Student: The target is an anti-sigma factor antagonist, with this sequence: MQMTLGEAGGALVIELRETRLDAAVAIRFKDAIRSATAHPGSPVILDLGKVEFMDSSGLGAIVGAMKLLGPERPLEIAALSPGVRKVFRLTRMDTVFRIHDRAPDAQALPAAG

The starting minibinder is: QNYLSLNSLTLEKIIEIFKTNYKEILKEVAKEYGPEEREKIIKFLKEFFKILLEELEEEEEEQ

Predicted complex (target, then binder):
């Protein structure tokens, strides 16, 4: 699972470098998020700017990441492409998650692990 | 509803939103999309709701 970690104003910024978030990727995504969120920071901002496609498994994985973090560590979304924005709208996840038009400028963190 | 109450996101809240808005979502889909795309979107919504229920079941087993 390709991702880049950063910090911005206390938030942990996670940039997904995958172009698809689907069933083939979803299991690896959950494991990768668990590893990445061992770094401190709140909220966690998931940068989806490179993601061009998302199916029900991919969206479910994002909900799983929210569940993993718990209510005290909010998950927020950034940089939705038009296609993925439609997925969020169709499921009303655009009313549930805070969505930023773009990810904040972030200071790179050391590689997780 | 103020924005702070929406920041308290839980799996149950997500499921509640889906359940209470289901009919409105289907009406919007019927309005905005043709028959073939409607069928694909409905399948997507069913699969997503099944996944939400599976996540809830896992959460209850951990408690």
């Amino acid at each position: 699972m390709q991702m880049t970690l950063g910090e911005a104003g206390g938030a942990l910024v996670i940039e997904l470098r995958e172009t698809r978030l689907d069933a083939a990727v979803a299991i690896r995504f959950k494991d990768a998020i668990r590893s990445a969120t061992a770094h401190p920071g709140s909220p966690v901002i998931l940068d989806l700017g490179k993601v061009e496609f998302m199916d029900s498994s991919g969206l479910g994985a994002i909900v799983g990441a929210m569940k993993l973090l718990g209510p005290e560590r909010p998950l927020e979304i950034a940089a939705l492409s038009p296609g993925v924005r439609k997925v969020f709208r169709l499921t009303r996840m655009d009313t549930v998650f805070r969505i930023h038009d773009r990810a904040p400028d972030a200071q790179a963190l050391p590689a997780a692990g | 509803q103020n924005y702070l109450s929406l920041n308290s996101l839980t799996l149950e809240k997500i499921i509640e939103i889906f359940k209470t808005n289901y009919k409105e979502i289907l009406k919007e889909v019927a309005k905005e999309y043709g028959p073939e795309e409607r069928e694909k979107i409905i399948k997507f919504l069913k699969e997503f709701f099944k996944i939400l229920l599976e996540e809830l079941e896992e959460e209850e087993e951990e408690q």

Tutor: All structures and binding outcomes here come from a model, and none is a measurement.

Student: What happens with Y to L at position 33 and L to V at 45 in the binder?

Tutor: Y33, in a loop, grazes target K86 and L90, while L45, in helix 2, grazes target L90 and T91. The pair is predicted to destabilize the complex greatly, leaving no reliable pose. Such light contacts hardly explain that, though smaller side chains might undermine the binder's own fold.

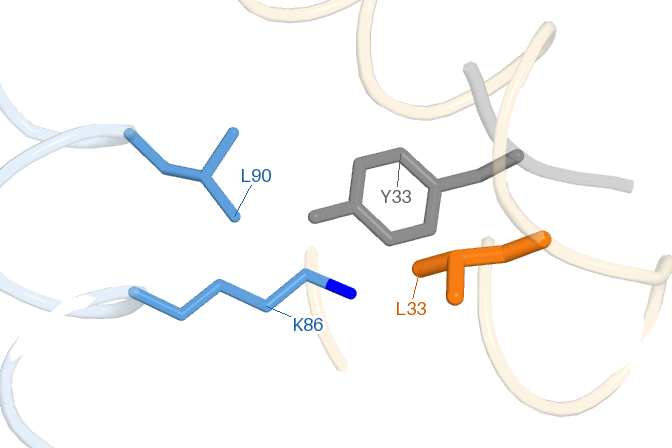
Y to L at position 33 near target K86 and L90, with the old side chain gray, the new orange and target residues blue. Throughout, dashed lines are the polar contacts of just the one model drawn; the text goes by what most predictions agree on, which may be fewer bonds.

Student: How about L to K at position 9 and E to L at 55?

Tutor: L9, in helix 1, rests on target M66 and V96; E55, in helix 2, forms a salt bridge and a backbone hydrogen bond with target K67. Predicted binding is about unchanged, so the starting design stays. K9 makes no lasting contact, while L55 meets target V63 and G64, perhaps offsetting the losses.

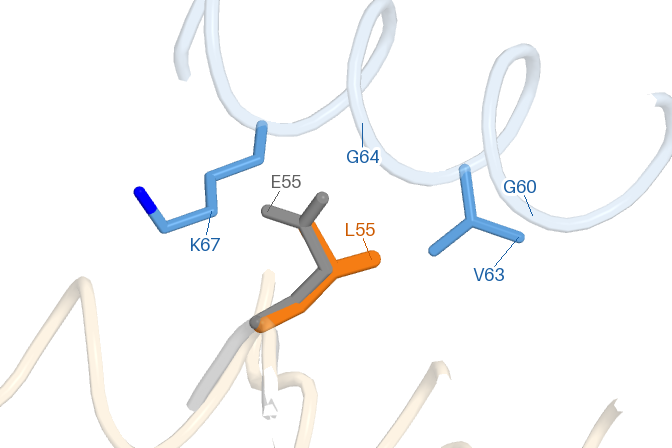
E to L at position 55, with target G60, V63, G64 and K67.

Student: And T to M at position 10, E to N at 47 and E to L at 55?

Tutor: T10 brushes target M66, E47 hydrogen-bonds to target S56, and E55 pairs with target K67. The model sees little difference, and nothing is kept. M10 reaches target G70 and P71 and L55 covers target V63 and G64, but the hydrogen bond at 47 and salt bridge at 55 go. Gains and losses may cancel.

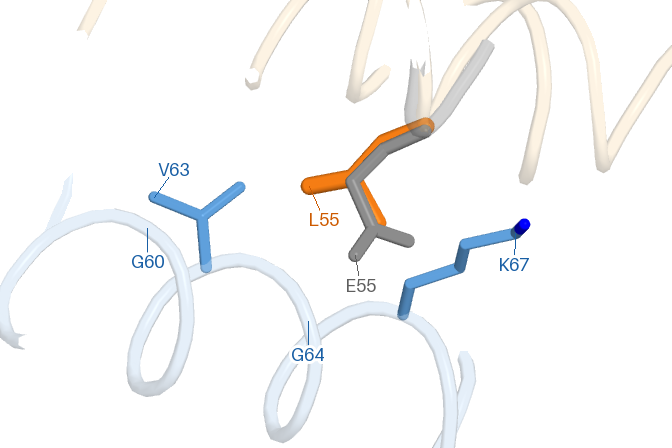
E to L at position 55 beside target G60, V63, G64 and K67.

Student: What about T to M at position 10 with Y to L at 22?

Tutor: T10 only skims target M66, and Y22 has no lasting target contact. This variant is predicted to stabilize the complex and becomes the best design so far. M10 lies against target M66, while binder N7 and E58 engage target K67. Methionine's longer, nonpolar chain plausibly suits that surface, but L22, though off the interface, may contribute too.

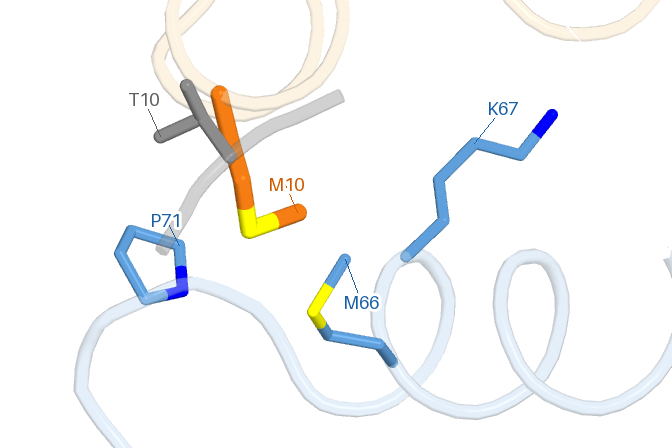
T to M at position 10, with target M66, K67 and P71.

Student: From there, I to K at position 17, F to W at 48 and E to Q at 59?

Tutor: I17 grazes target R92, T95 and V96. F48 covers target L59, G60, V63, T91 and M93, and E59 salt-bridges target K67. The variant is much less likely to bind, by the model. W48 touches the same residues but may be too bulky, K17 brings charge against target T95, and Q59 loses the salt bridge.

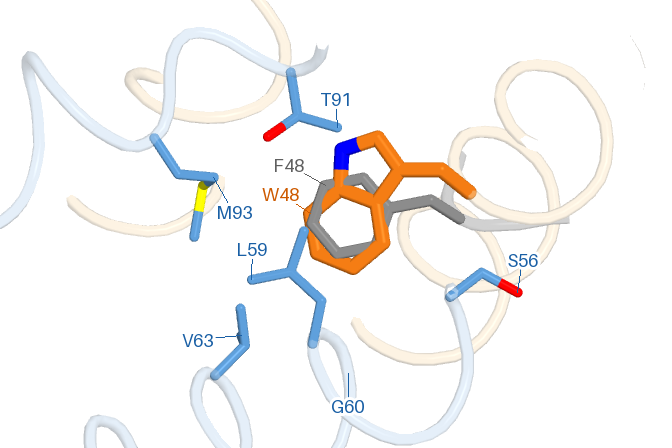
F to W at position 48, with target S56, L59, G60, V63, T91 and M93.

Student: What of L to Y at position 11, N to R at 21 and E to R at 47?

Tutor: L11 leans on target K67 and N21 on target R92, while E47 hydrogen-bonds to target S56. These replacements are expected to hurt. Y11 adds contact with target V63, but R47 loses the hydrogen bond and R21 sits close to target R92, where like charges probably repel.

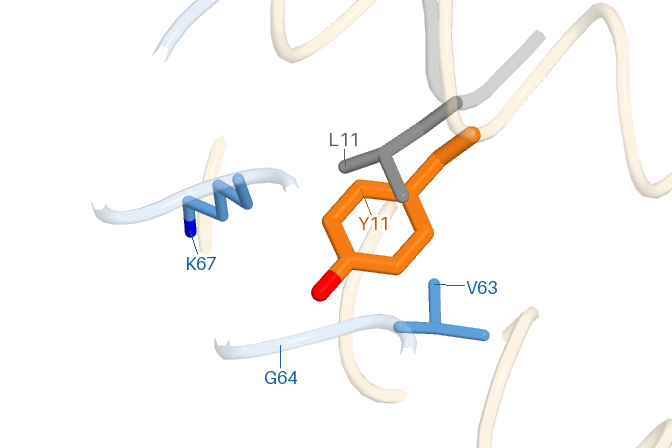
L to Y at position 11, with target V63, G64 and K67.

Student: Suppose N to H at position 7, F to Q at 44 and E to A at 58?

Tutor: N7 hydrogen-bonds to the backbone of target K67, and E58 pairs with its charge. F44 lies across target D55, S56, V87 and T91. The model predicts strong destabilization. H7 keeps its bond, A58 loses contact, and Q44 trades broad packing for hydrogen bonds to target S56, probably a poor exchange.

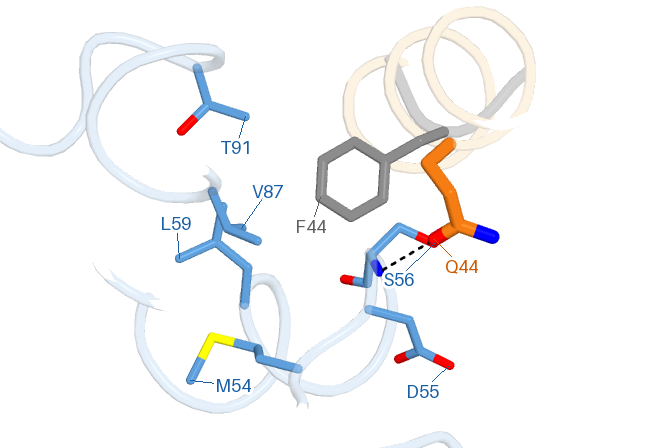
F to Q at position 44, with target M54, D55, S56, L59, V87 and T91.

Student: And K to N at position 13 with E to N at 47?

Tutor: K13 makes no regular target contact; E47 has its hydrogen bond to target S56. The prediction hardly moves, and neither replacement is kept. N47 only brushes that serine, suggesting the bond is dispensable.

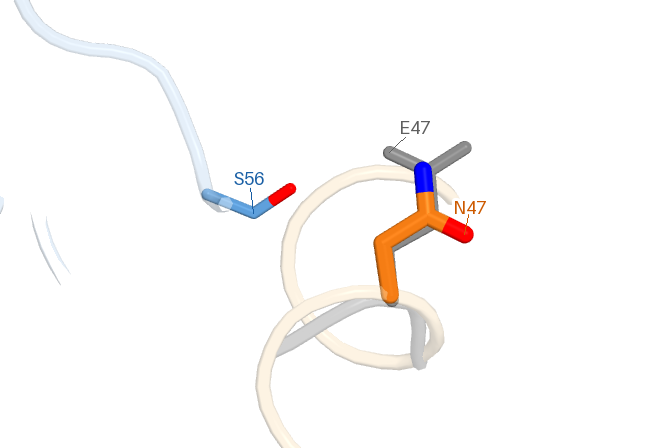
E to N at position 47, with target S56.

Student: How do E to Q at position 24, I to L at 25 and F to Y at 44 fare?

Tutor: E24 grazes target R92, I25 rests against it, and F44 spans target D55, S56, V87 and T91. Together they are expected to hurt badly. Yet L25 adds target L90, and Y44 keeps its packing while hydrogen-bonding to the target backbone at M54, D55 and S56. Burying a hydroxyl may be costly, and binder E28 also loses its salt bridge to target R89.

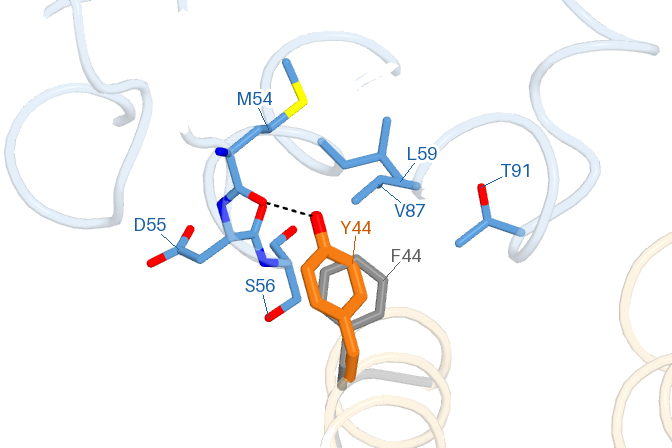
F to Y at position 44, with target M54, D55, S56, L59, V87 and T91.

Student: What about I to E at position 14, I to L at 51 and E to V at 59?

Tutor: I14 nestles against target M66, M93 and V96, I51 touches target S56, and E59 pairs with target K67. Binding becomes far less likely by the model, which finds no dependable pose. A charge facing that greasy patch at 14 is my main suspect, though it isn't tested alone.

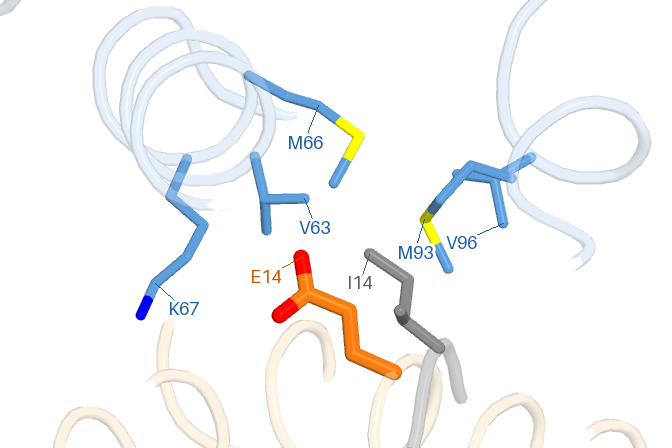
I to E at position 14, with target V63, M66, K67, M93 and V96.

Student: And I to T at position 14, E to Y at 47 and L to Y at 52?

Tutor: I14 sits on that same patch, E47 bonds to target S56, and L52 meets target V63. This is predicted to destabilize the complex severely, again without a trustworthy pose. Threonine may be too small and polar for the patch, and tyrosine too large at 52.

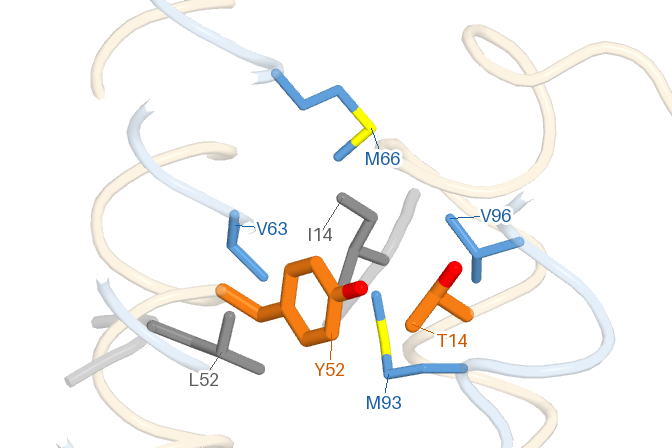
I to T at position 14 and L to Y at 52, with target V63, M66, M93 and V96.

Student: What comes of L to Q at position 6, F to L at 48 and L to T at 52?

Tutor: L6 touches target P71, F48 covers the site around target L59 and M93, and L52 touches target V63. The variant is expected to hurt. Q6 holds its contact, but L48 reaches only target L59 and T91, and T52 loses its partner. The smaller side chains probably leave gaps.

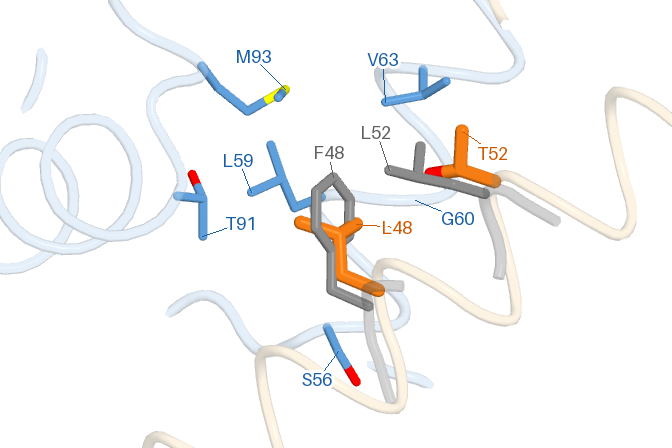
F to L at position 48 and L to T at 52, with target S56, L59, G60, V63, T91 and M93.

Student: How about E to D at position 55 and E to R at 59?

Tutor: Both glutamates salt-bridge target K67, and E55 also pairs with target K30. By the model, binding is less likely. D55 keeps only the bridge to target K67, which binder R59 and E58 no longer engage. Reversing a charge near this lysine probably contributes.

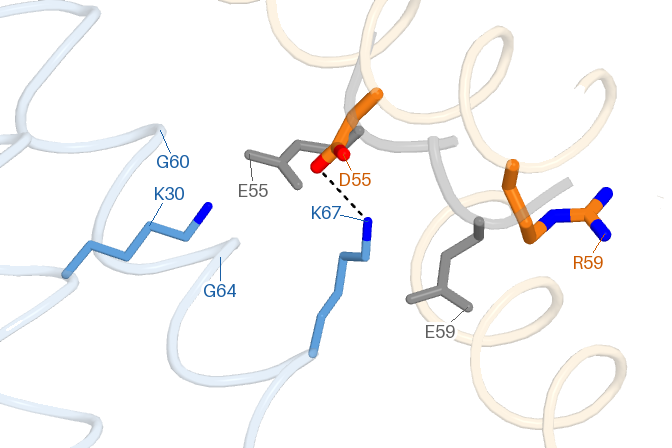
E to D at position 55 and E to R at 59, with target K30, G60, G64 and K67.

Student: And T to S at position 20, E to L at 55 and E to A at 62?

Tutor: Only E55 contacts the target consistently, at K30 and K67. The combination is expected to help, and becomes the best design so far. L55 exchanges the salt bridges for packing on target V63 and G64, keeping the backbone hydrogen bond to target K67. Leucine plausibly suits that nonpolar surface, but it appears in two neutral variants, so the other replacements or the background may matter.

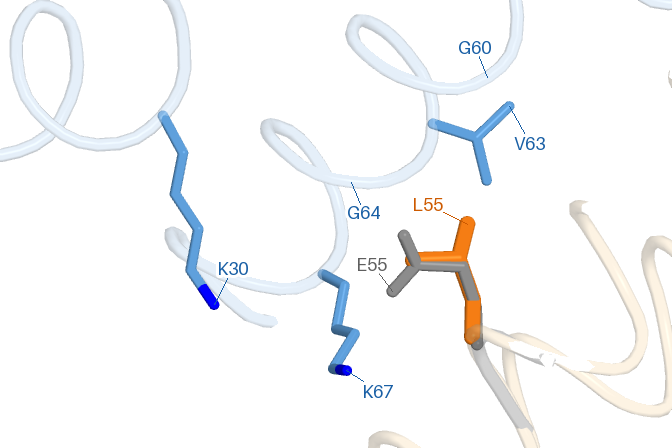
E to L at position 55, with target K30, G60, V63, G64 and K67.

Student: On that design, N to Y at position 7, F to T at 44 and E to Y at 58?

Tutor: N7 and E58 hold target K67, while F44 covers target D55, S56, L59, V87 and T91. The predicted destabilization is large. Y7 packs on target K67, G70 and P71 without the hydrogen bond, Y58 has no salt bridge, and T44 merely skims target S56. Losing the ring's broad coverage probably matters.

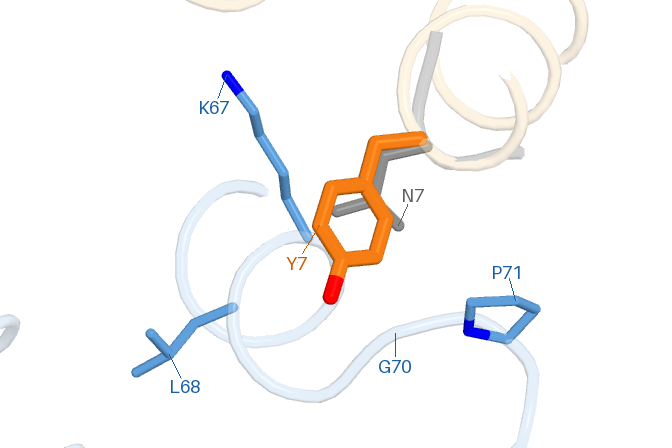
N to Y at position 7, with target K67, L68, G70 and P71.

Student: What about N to P at position 2, K to P at 23 and E to A at 61?

Tutor: None has a lasting target contact. The variant is predicted to stabilize the complex, making it the best design so far. The new residues stay off the target too, although binder M10 gains target P71 and binder I17 gains target V96. Prolines might stiffen or reshape the binder, but the contacts give no clear explanation.

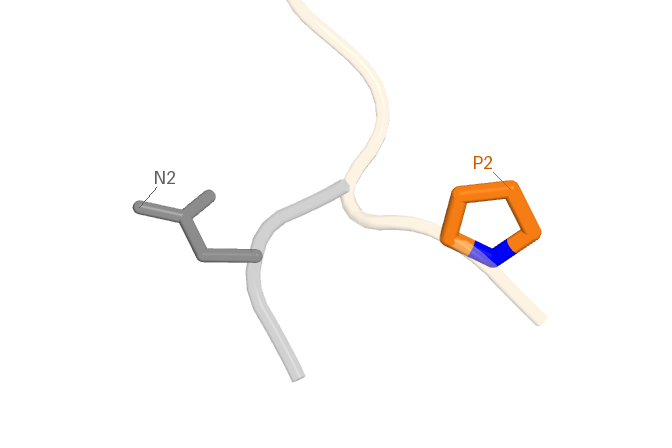
N to P at position 2, with the old binder laid onto the new pose and no target residue close enough to draw.

Student: From there, N to Q at position 7, M to Y at 10 and F to L at 48?

Tutor: N7 bonds to the backbone of target K67, M10 touches target M66, K67 and P71, and F48 fills its broad site. The model makes binding much less likely. Q7 preserves the bond, but Y10 keeps only target M66, and L48 only target L59 and T91. Reduced packing on both helices is a plausible cause.

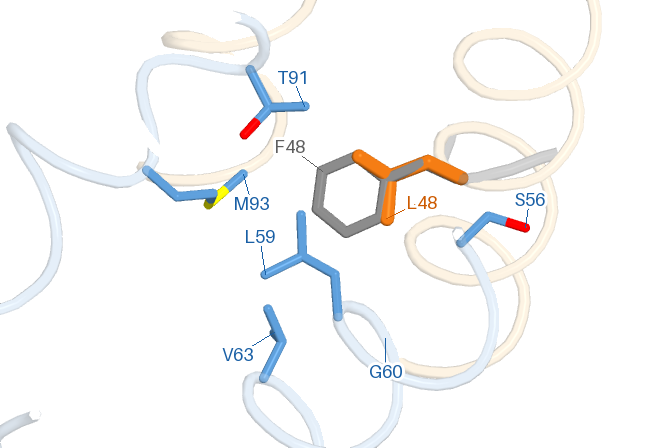
F to L at position 48, with target S56, L59, G60, V63, T91 and M93.

Student: And M to E at position 10, L to I at 45 and L to F at 52?

Tutor: M10 lies along target M66, K67 and P71, L45 grazes target L90 and T91, and L52 meets target V63. These are expected to hurt considerably. F52 retains its contact, but E10 and I45 make no lasting ones. Glutamate probably suits methionine's largely nonpolar site poorly.

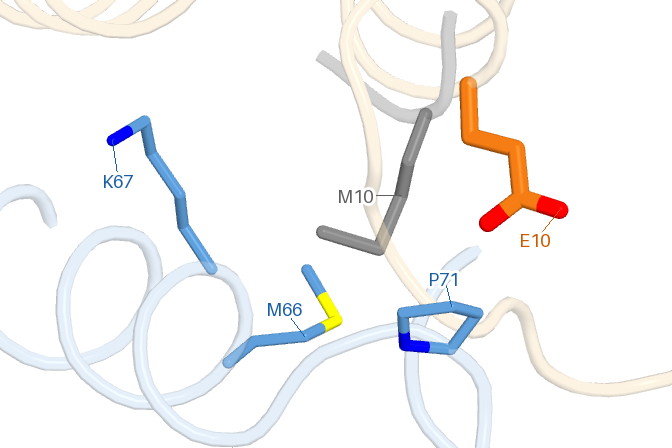
M to E at position 10, with target M66, K67 and P71.

Student: What about I to V at position 41 and E to R at 59?

Tutor: I41 rests on target L90 and E59 on target K67. The pair is predicted to destabilize the complex. V41 still reaches its partner, but R59 again makes no lasting contact, perhaps repelled by the lysine.

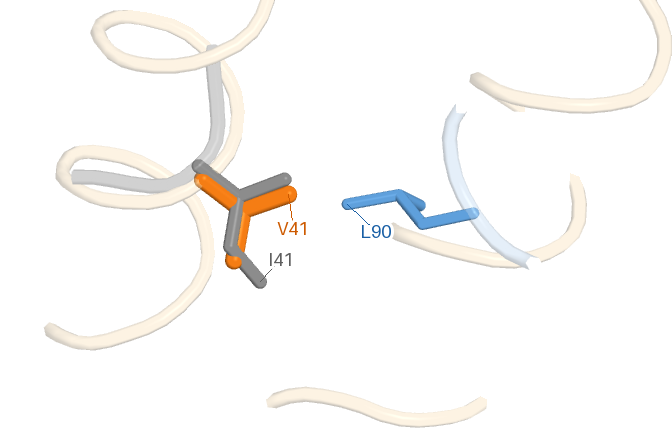
I to V at position 41, with target L90.

Student: Which design comes out best overall?

Tutor: The one carrying P2, M10, S20, L22, P23, L55, A61 and A62. By the model it is far more likely to bind than the start, and its interface is confidently predicted. Its sequence is: QPYLSLNSLMLEKIIEIFKSNLPEILKEVAKEYGPEEREKIIKFLKEFFKILLELLEEEEAAQ

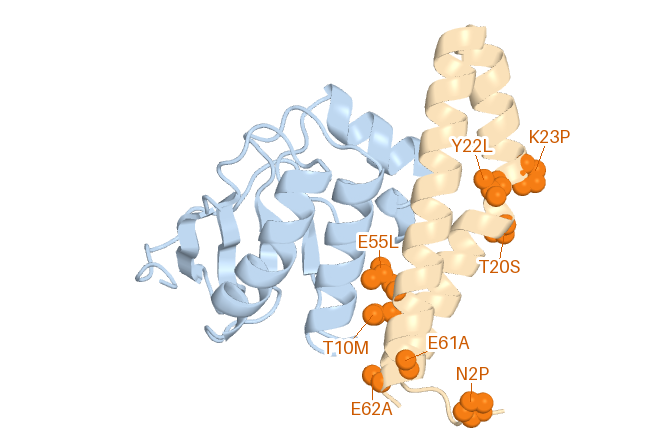
The final complex, target pale blue and binder pale orange, with side chains that differ from the start as orange spheres.

Student: So what does this target want from a binder?

Tutor: The predictions favor a nonpolar face on two helices, though grouped replacements leave individual credit uncertain. Binder F44 covers target D55, S56, V87 and T91, and binder F48 covers target L59, G60, V63, T91 and M93. Every variant replacing either phenylalanine fares worse. Binder I14 suits the target patch of M66, M93 and V96, with flexible M10 alongside and leucines at 52 and 55 against target V63.

At the edges, the predictions favor a hydrogen-bonding residue at binder position 7, glutamates at 58 and 59 near target K67, and glutamate at 28 near target R92, while position 47 seems more forgiving. They disfavor polar residues at 14, shrinking or enlarging the two phenylalanines, and positive charge at 21 or 59, beside the target's own.